The target is a bacterial protein containing an AbiEi antitoxin C-terminal domain. The site is a run of loops that mixes charged side chains with aromatic and aliphatic ones.

Target sequence: MNNKEKIRISNIEKTIIDCLTYPRYCGGITEIAKGIWIVKDKLDYKTLLNYVNRQNKNVVAKRLGYLLELLNIGDSNIILGLKKYVRDRYDLFDPTLSVKRIDRNSWRLIDNVGQKQIKNIIRF

The starting design is an 85-residue minibinder: SLLDELEKMLKDLKKRVKSKGKDSKVVSAVDVPEDSPSWALLVEVTIKGKEKVYYLISKDGETREEFLKRAIKLMEKIEKAVKKN

Structure prediction before any mutation:
Amino acid sequence: MNNKEKIRISNIEKTIIDCLTYPRYCGGITEIAKGIWIVKDKLDYKTLLNYVNRQNKNVVAKRLGYLLELLNIGDSNIILGLKKYVRDRYDLFDPTLSVKRIDRNSWRLIDNVGQKQIKNIIRF
Amino acid sequence: SLLDELEKMLKDLKKRVKSKGKDSKVVSAVDVPEDSPSWALLVEVTIKGKEKVYYLISKDGETREEFLKRAIKLMEKIEKAVKKN
């Protein structure tokens, strides 16, 4: 048993959460979504939710939940767990991009990226 | 600061709207960081189940201070509209 294997596995989920916290360091939401899609079959959704709960930042939970729904991955357990972070506040989906119009959703994010751009990732 | 003034006005609006009943609330976003390509204000006012949405998006070349001044003026209009009806 070696620490490299543990670090590699937990770093994938933690890397996603860190990127969703500071999207500017990971190329913005579209690039983060591509990264999630590439590793989707290796993700431990319980571990992801545990990292979100430890961090306890509403916007990160909401960004993750909206992405999981747009990409059609994850399970009802993580979606329900992330929905608990939705409050009477809207947050910006991608803080690295301008807001050109107000596009609201049930996660109370202002989607300045566009659903089509994210859903197109699924094709390949 | 102008941001402190804006946030106080928003807090006061939330309190006034909440007092109008169980199905009345304000859901908002104040996105005015110093190091951003744009700024936005979103104020979603629901009074007894009927929703009105107010928003402001920064203009090209606008400074953060200019945007905040416009945002405060919008909040004044919202407050007056809520007080009347």
């Amino acid at each position: 048993m070696n620490n490299k294997e543990k670090i590699r596995i937990s770093n994938i989920e933690k890397t996603i959460i860190d990127c969703l916290t500071y999207p500017r360091y990971c190329g913005g939401i579209t690039e983060i979504a591509k990264g999630i899609w590439i590793v989707k079959d290796k993700l431990d959704y319980k571990t992801l939710l545990n990292y979100v709960n430890r961090q306890n930042k509403n916007v990160v939970a909401k960004r993750l939940g909206y992405l999981l729904e747009l990409l059609n991955i994850g399970d009802s357990n993580i979606i329900l767990g992330l929905k608990k972070y939705v409050r009477d506040r809207y947050d910006l989906f991608d803080p690295t991009l301008s807001v050109k119009r107000i596009d609201r959703n049930s996660w109370r994010l202002i989607d300045n990226v566009g659903q089509k751009q994210i859903k197109n990732i699924i094709r390949f | 600061s102008l941001l402190d003034e804006l946030e106080k006005m928003l807090k006061d609006l939330k309190k006034r709207v909440k007092s109008k009943g169980k199905d009345s609330k304000v859901v908002s976003a104040v996105d005015v960081p110093e190091d951003s390509p744009s700024w936005a204000l979103l104020v979603e006012v629901t009074i007894k189940g009927k929703e009105k949405v107010y928003y402001l998006i920064s203009k090209d070349g606008e400074t953060r201070e200019e945007f905040l001044k416009r945002a405060i003026k919008l909040m004044e209009k919202i407050e007056k509209a809520v007080k009347k009806n």

All structures and outcomes here come from comparing computed models, and none is measured.

Three binder strands and a loop face the site. The first strand lies along target D88, R89 and Y90, while the other two reach target V99, I102 and R104. Replacements are always in the binder, and each mutant is compared with the template, the best design so far.

V27M+V53E is computed to be strongly unfavorable. In the template, V27 rests against target D88, R89, Y90 and R108, and V53 grazes R104. The mutant has no reliable placement on the target. Methionine may be too long for the space valine fills, though the new glutamate could also be responsible.

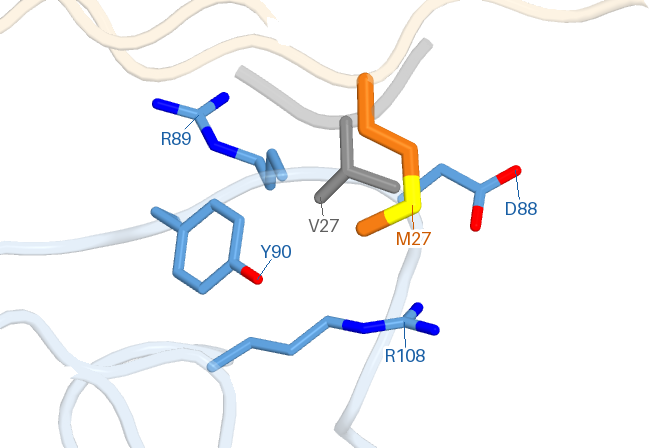
V27M beside target D88, R89, Y90 and R108, with the old side chain gray, the new one orange and target residues blue. Only one of the repeated predictions is pictured each time, with dashes for its possible hydrogen bonds; the text follows the consensus of the predictions, so the two can differ.

With V27L+I57R, the modelled interaction gets much weaker, and no clear binding mode emerges. I57 normally lies against target V99, R101 and I102. Arginine would bring positive charge to two hydrophobic residues and another arginine, while leucine may crowd position 27.

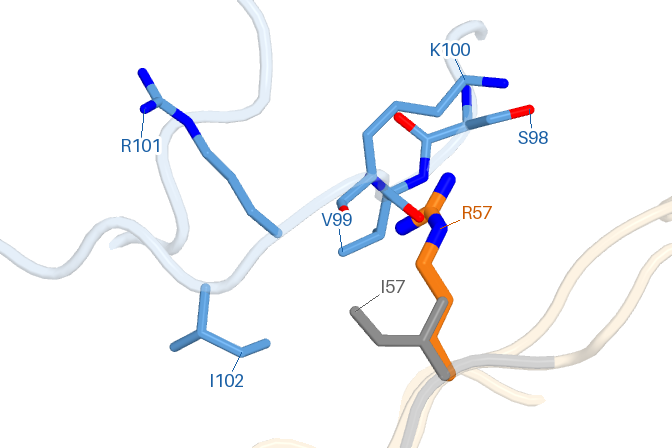
I57R laid onto the template's pose, with target S98 through I102.

P37I+L42V+V53P is expected to be a much weaker binder, and its pose is uncertain. P37 and V53 only brush the target, but L42 sits among target Y90, I102, R104 and I110. Valine may fall short of that cluster, and proline at 53 could disrupt the third strand.

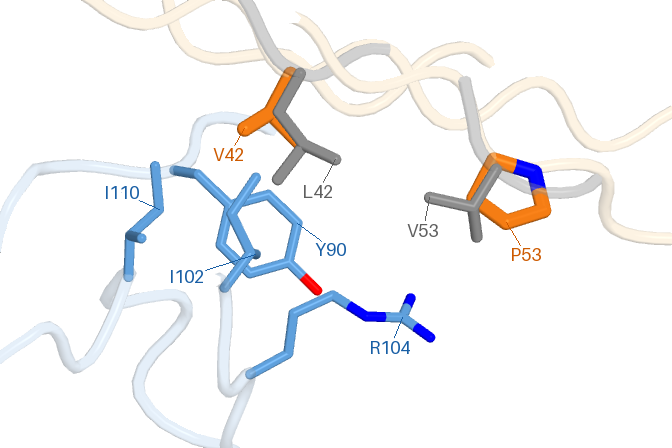
L42V and V53P with target Y90, I102, R104 and I110.

A29V+E44A is computed to be unfavorable. Both original residues touch target Y90, and E44 also hydrogen-bonds to it and forms a salt bridge with R104. Alanine can make neither polar link, and valine adds bulk beside the ring. Without a dependable pose, either explanation remains possible.

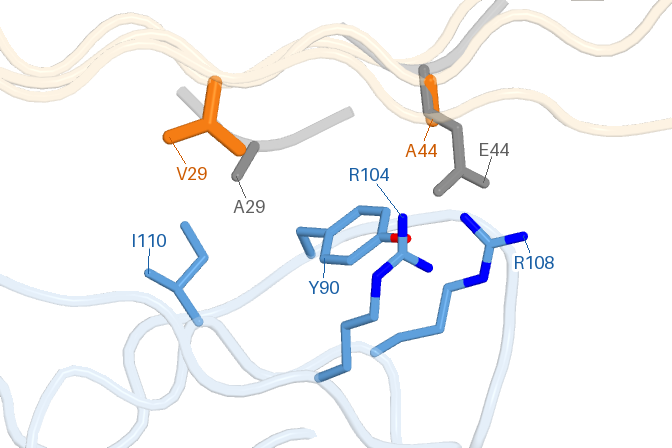
E44A and A29V with target Y90, R104, R108 and I110.

For V26I+E44G, the modelled interaction gets far weaker and the binder's position is unresolved. V26 hardly reaches target D88, so suspicion falls on glycine, which removes the same carboxylate and may also loosen the second strand.

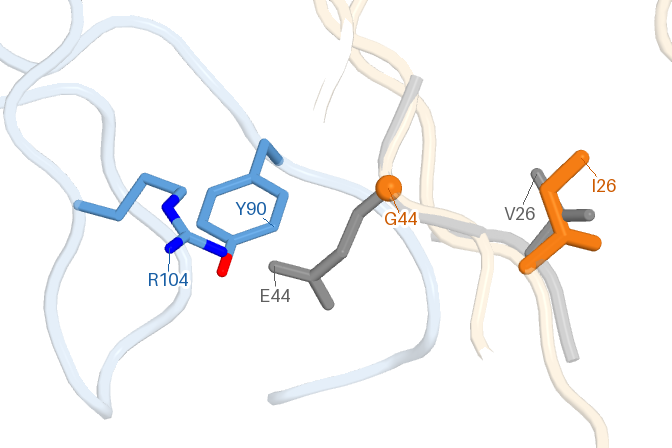
E44G and V26I laid onto the template's pose, near target Y90 and R104.

D31N+K83A is expected to be a stronger binder and becomes the template. Residue 31 loses its negative charge but skims target L92 just as before, and residue 83, on the second helix, has no lasting target contact in either form. The contacts do not explain the gain.

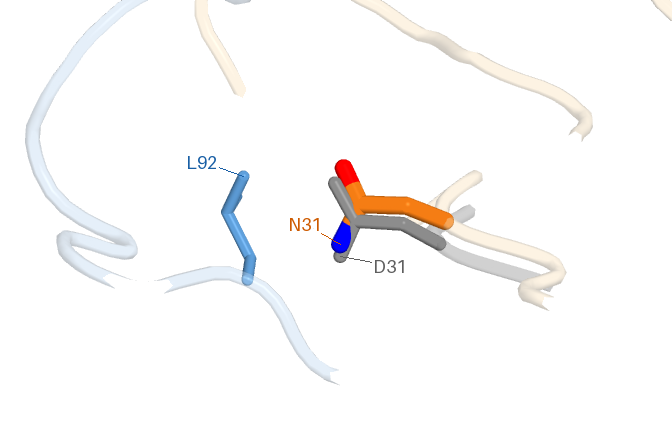
D31N beside target L92.

K11S+S28P is computed to be favorable, and both replacements carry forward. Position 11 makes no persistent contact with the target. Position 28 keeps its backbone hydrogen bond to target Y90, presumably through its carbonyl, since proline has no amide hydrogen. Proline may stiffen this stretch in a useful shape, but its effect cannot be separated from that of K11S. Meanwhile, binder L42 loses contact with target I102.

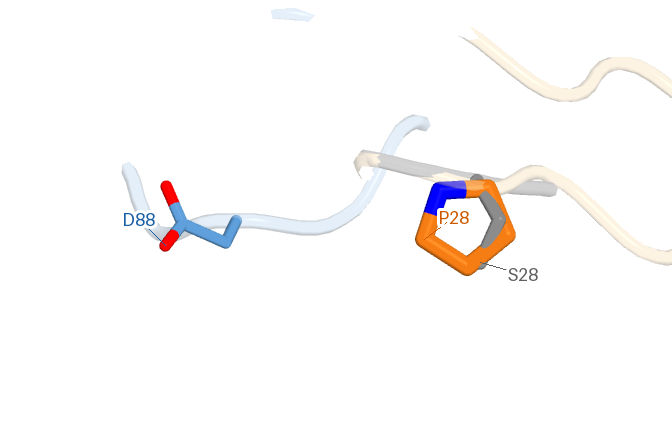
S28P beside target D88.

With V27T+P28L, the modelled interaction gets much weaker. Threonine touches the same target residues as valine, and leucine keeps the backbone bond to Y90, so the contacts offer no clear reason. Burying a hydroxyl in place of a methyl group may be costly, as may giving up proline's rigidity.

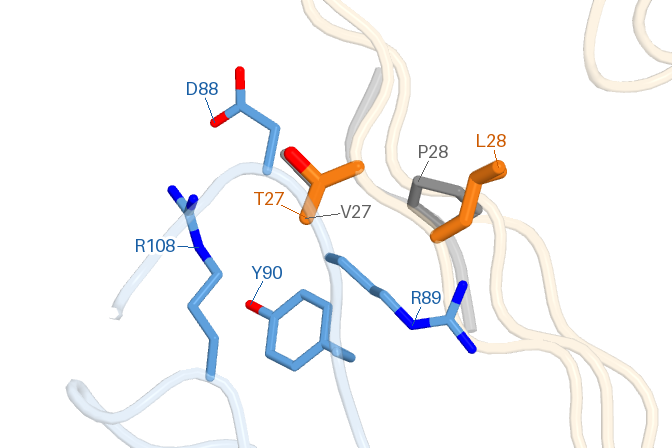
V27T and P28L with target D88, R89, Y90 and R108.

L42P+E51A+V53G is computed to be highly unfavorable and leaves no convincing pose. It removes the leucine that meets target Y90, R104 and I110, along with the glutamate at 51 that pairs with R104. Proline and glycine are also poor strand formers, so the sheet itself may suffer.

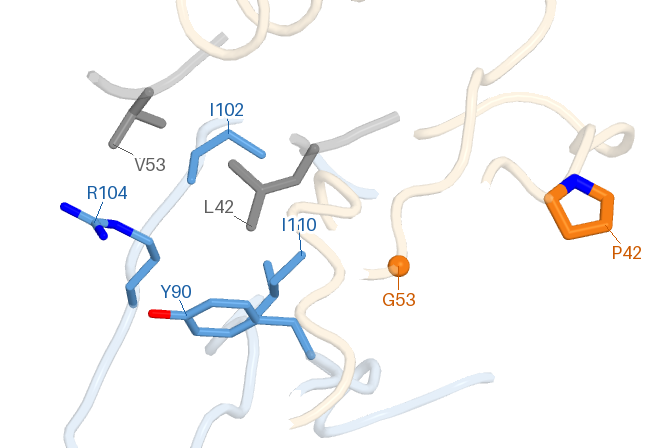
L42P and V53G laid onto the template's pose, with target Y90, I102, R104 and I110.

K25E+P28A+N31Y is expected to be a far weaker binder. Reversing the charge at 25 trades a salt bridge with target D88 for one with R108, and A28 loses the backbone bond to Y90. Elsewhere contacts grow: Y31 spreads over target L92, V99 and I110, binder P37 meets target L97 and S98, and binder D35 pairs with target R24. These additions apparently fail to make up for a loosened first strand.

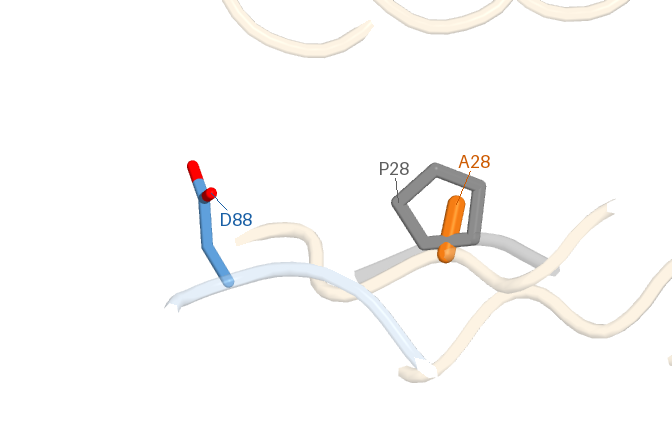
P28A beside target D88.

V27L+E51H makes the modelled interaction much weaker, with no trustworthy placement. Histidine is mostly neutral and would poorly replace the salt bridge from E51 to target R104. Leucine, longer than valine and branched farther out, may also fit badly against target Y90 and its neighbors.

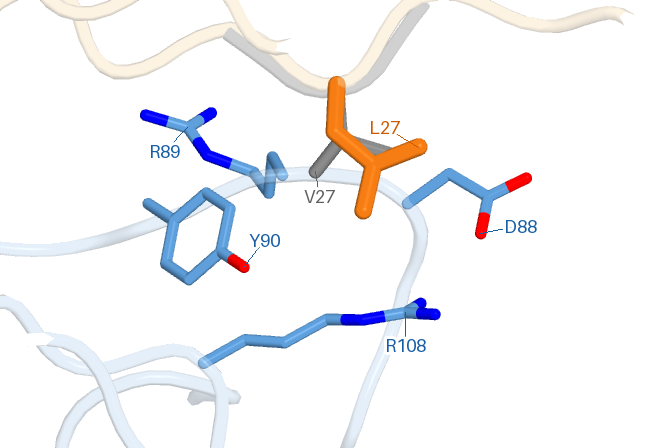
V27L with target D88, R89, Y90 and R108.

V27L+L42E+Y55S is computed to be very unfavorable, and the complex is again poorly defined. Besides altering position 27, it puts a charge where L42 meets target Y90 and I110, and removes the ring that covers target I102. Lost hydrophobic packing is a plausible cause, even with target R104 nearby as a partner for glutamate.

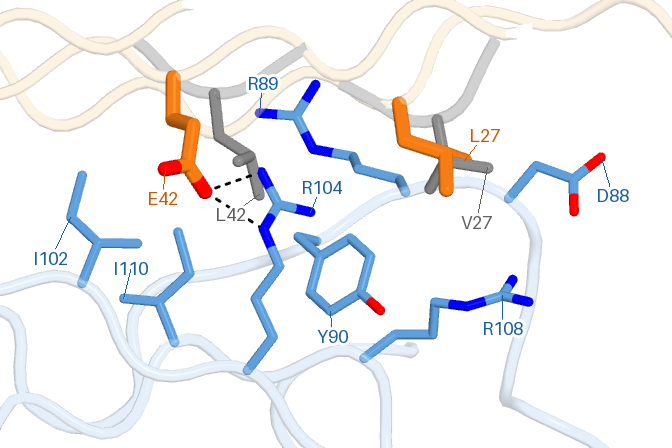
L42E and V27L with target D88, R89, Y90, I102, R104, R108 and I110.

With K25R+S36A+A40V, the modelled interaction gets stronger, and this mutant becomes the template. R25 gives up the salt bridge to target D88 and stays near the like charge of R108, while A36 makes no stable contact. V40 offers a larger hydrophobic group to target V99. Binder N31 now settles against target L92, and binder P37 against L97 and S98. The added packing may outweigh the lost bridge, though no single replacement can take the credit.

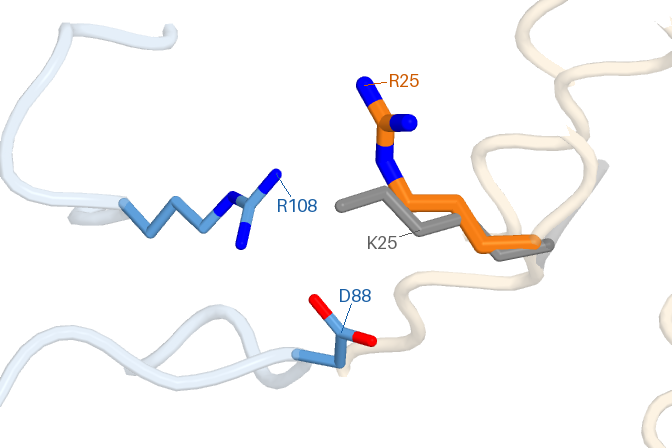
K25R with target D88 and R108.

P37W+S38I is expected to be a much weaker binder. Despite its size, tryptophan loses the contacts proline made with target L97 and S98. Isoleucine touches L97 instead of S98 and lacks the hydrogen bond that S38 made to the target backbone at V99. Binder I57 also parts from target R101, suggesting a disturbance beyond the loop.

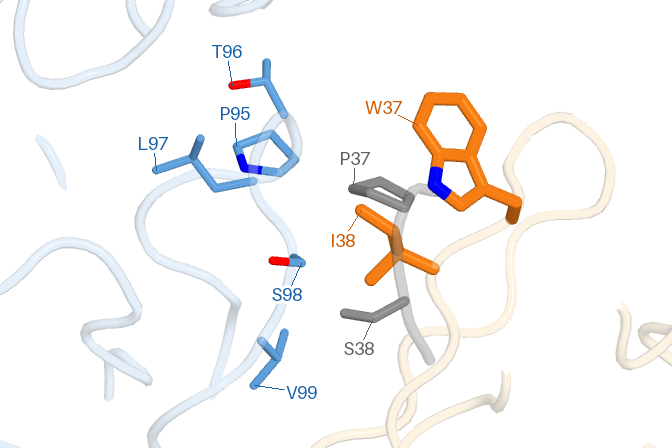
S38I and P37W with target P95 through V99.

N31S+S38E+Y55F is computed to be strongly unfavorable. The local contacts do not show why: S31 still meets target L92, E38 keeps the bond to V99 and adds one to S98, and F55 touches V99 as well as I102. Binder E7 and V30 even gain contacts with target R89. However, binder P37 leaves target L97 and S98, and binder L42 leaves Y90, so the interface may have shifted at the expense of more valuable packing.

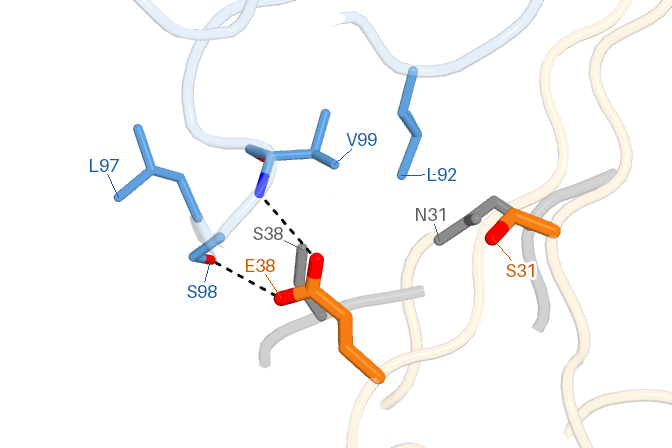
S38E and N31S with target L92, L97, S98 and V99.

For R25K+S38A+E51R, the modelled interaction gets far weaker. Lysine restores the salt bridge to target D88, but alanine drops the hydrogen bond to V99, and R51 loses the pairing with R104, which it would tend to repel. Binder I57 also loses target R101. Those losses probably outweigh the recovered bridge.

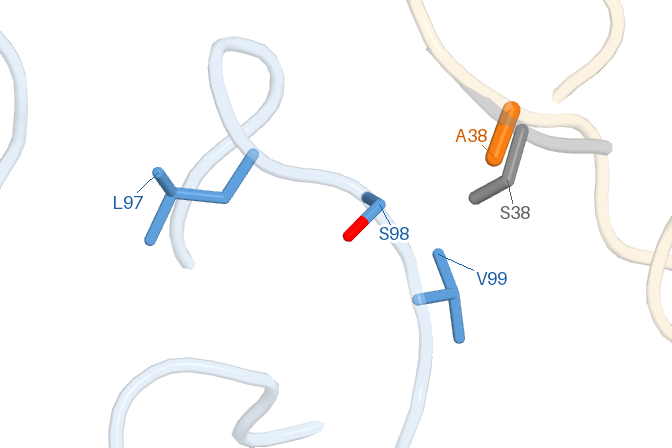
S38A with target L97, S98 and V99.

The best design overall carries K11S+K25R+S28P+D31N+S36A+A40V+K83A and is expected to be a much stronger binder than the start, with a confidently predicted interface.

Final sequence: SLLDELEKMLSDLKKRVKSKGKDSRVVPAVNVPEDAPSWVLLVEVTIKGKEKVYYLISKDGETREEFLKRAIKLMEKIEKAVAKN

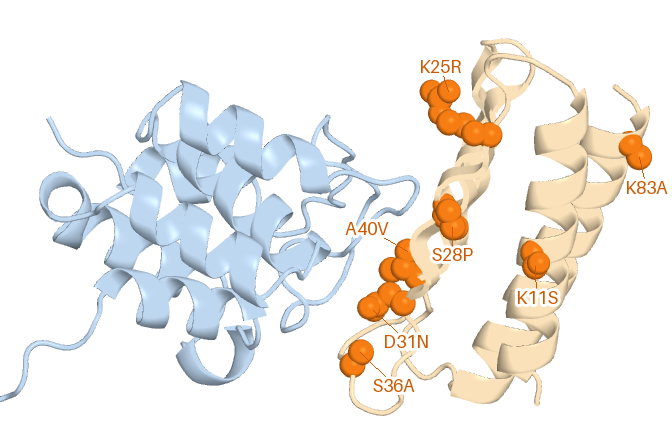
The final complex, with the target pale blue, the binder pale orange and side chains that differ from the start as orange spheres.

Against this target, the predictions favor a binder that closely surrounds target Y90. That means a compact valine at 27, a small alanine at 29, leucine at 42, and a backbone hydrogen bond from position 28, where proline fits. Target R104 is best met by glutamates at 44 and 51, with the first also bonding to Y90. The salt bridge from position 25 to target D88 appears dispensable.

Along target L97 to I102, the models prefer proline at 37, a small hydrogen-bonding serine at 38, and hydrophobic packing from binder V40, Y55 and I57. They disfavor mutants with longer or polar residues at 27, bulk in the loop at 37 and 38, loss of either glutamate, or proline or glycine in the second and third strands. Because the replacements always come in groups, these preferences are inferences, but they suggest that preserving the fit around target Y90, V99 and R104 matters more than adding contacts.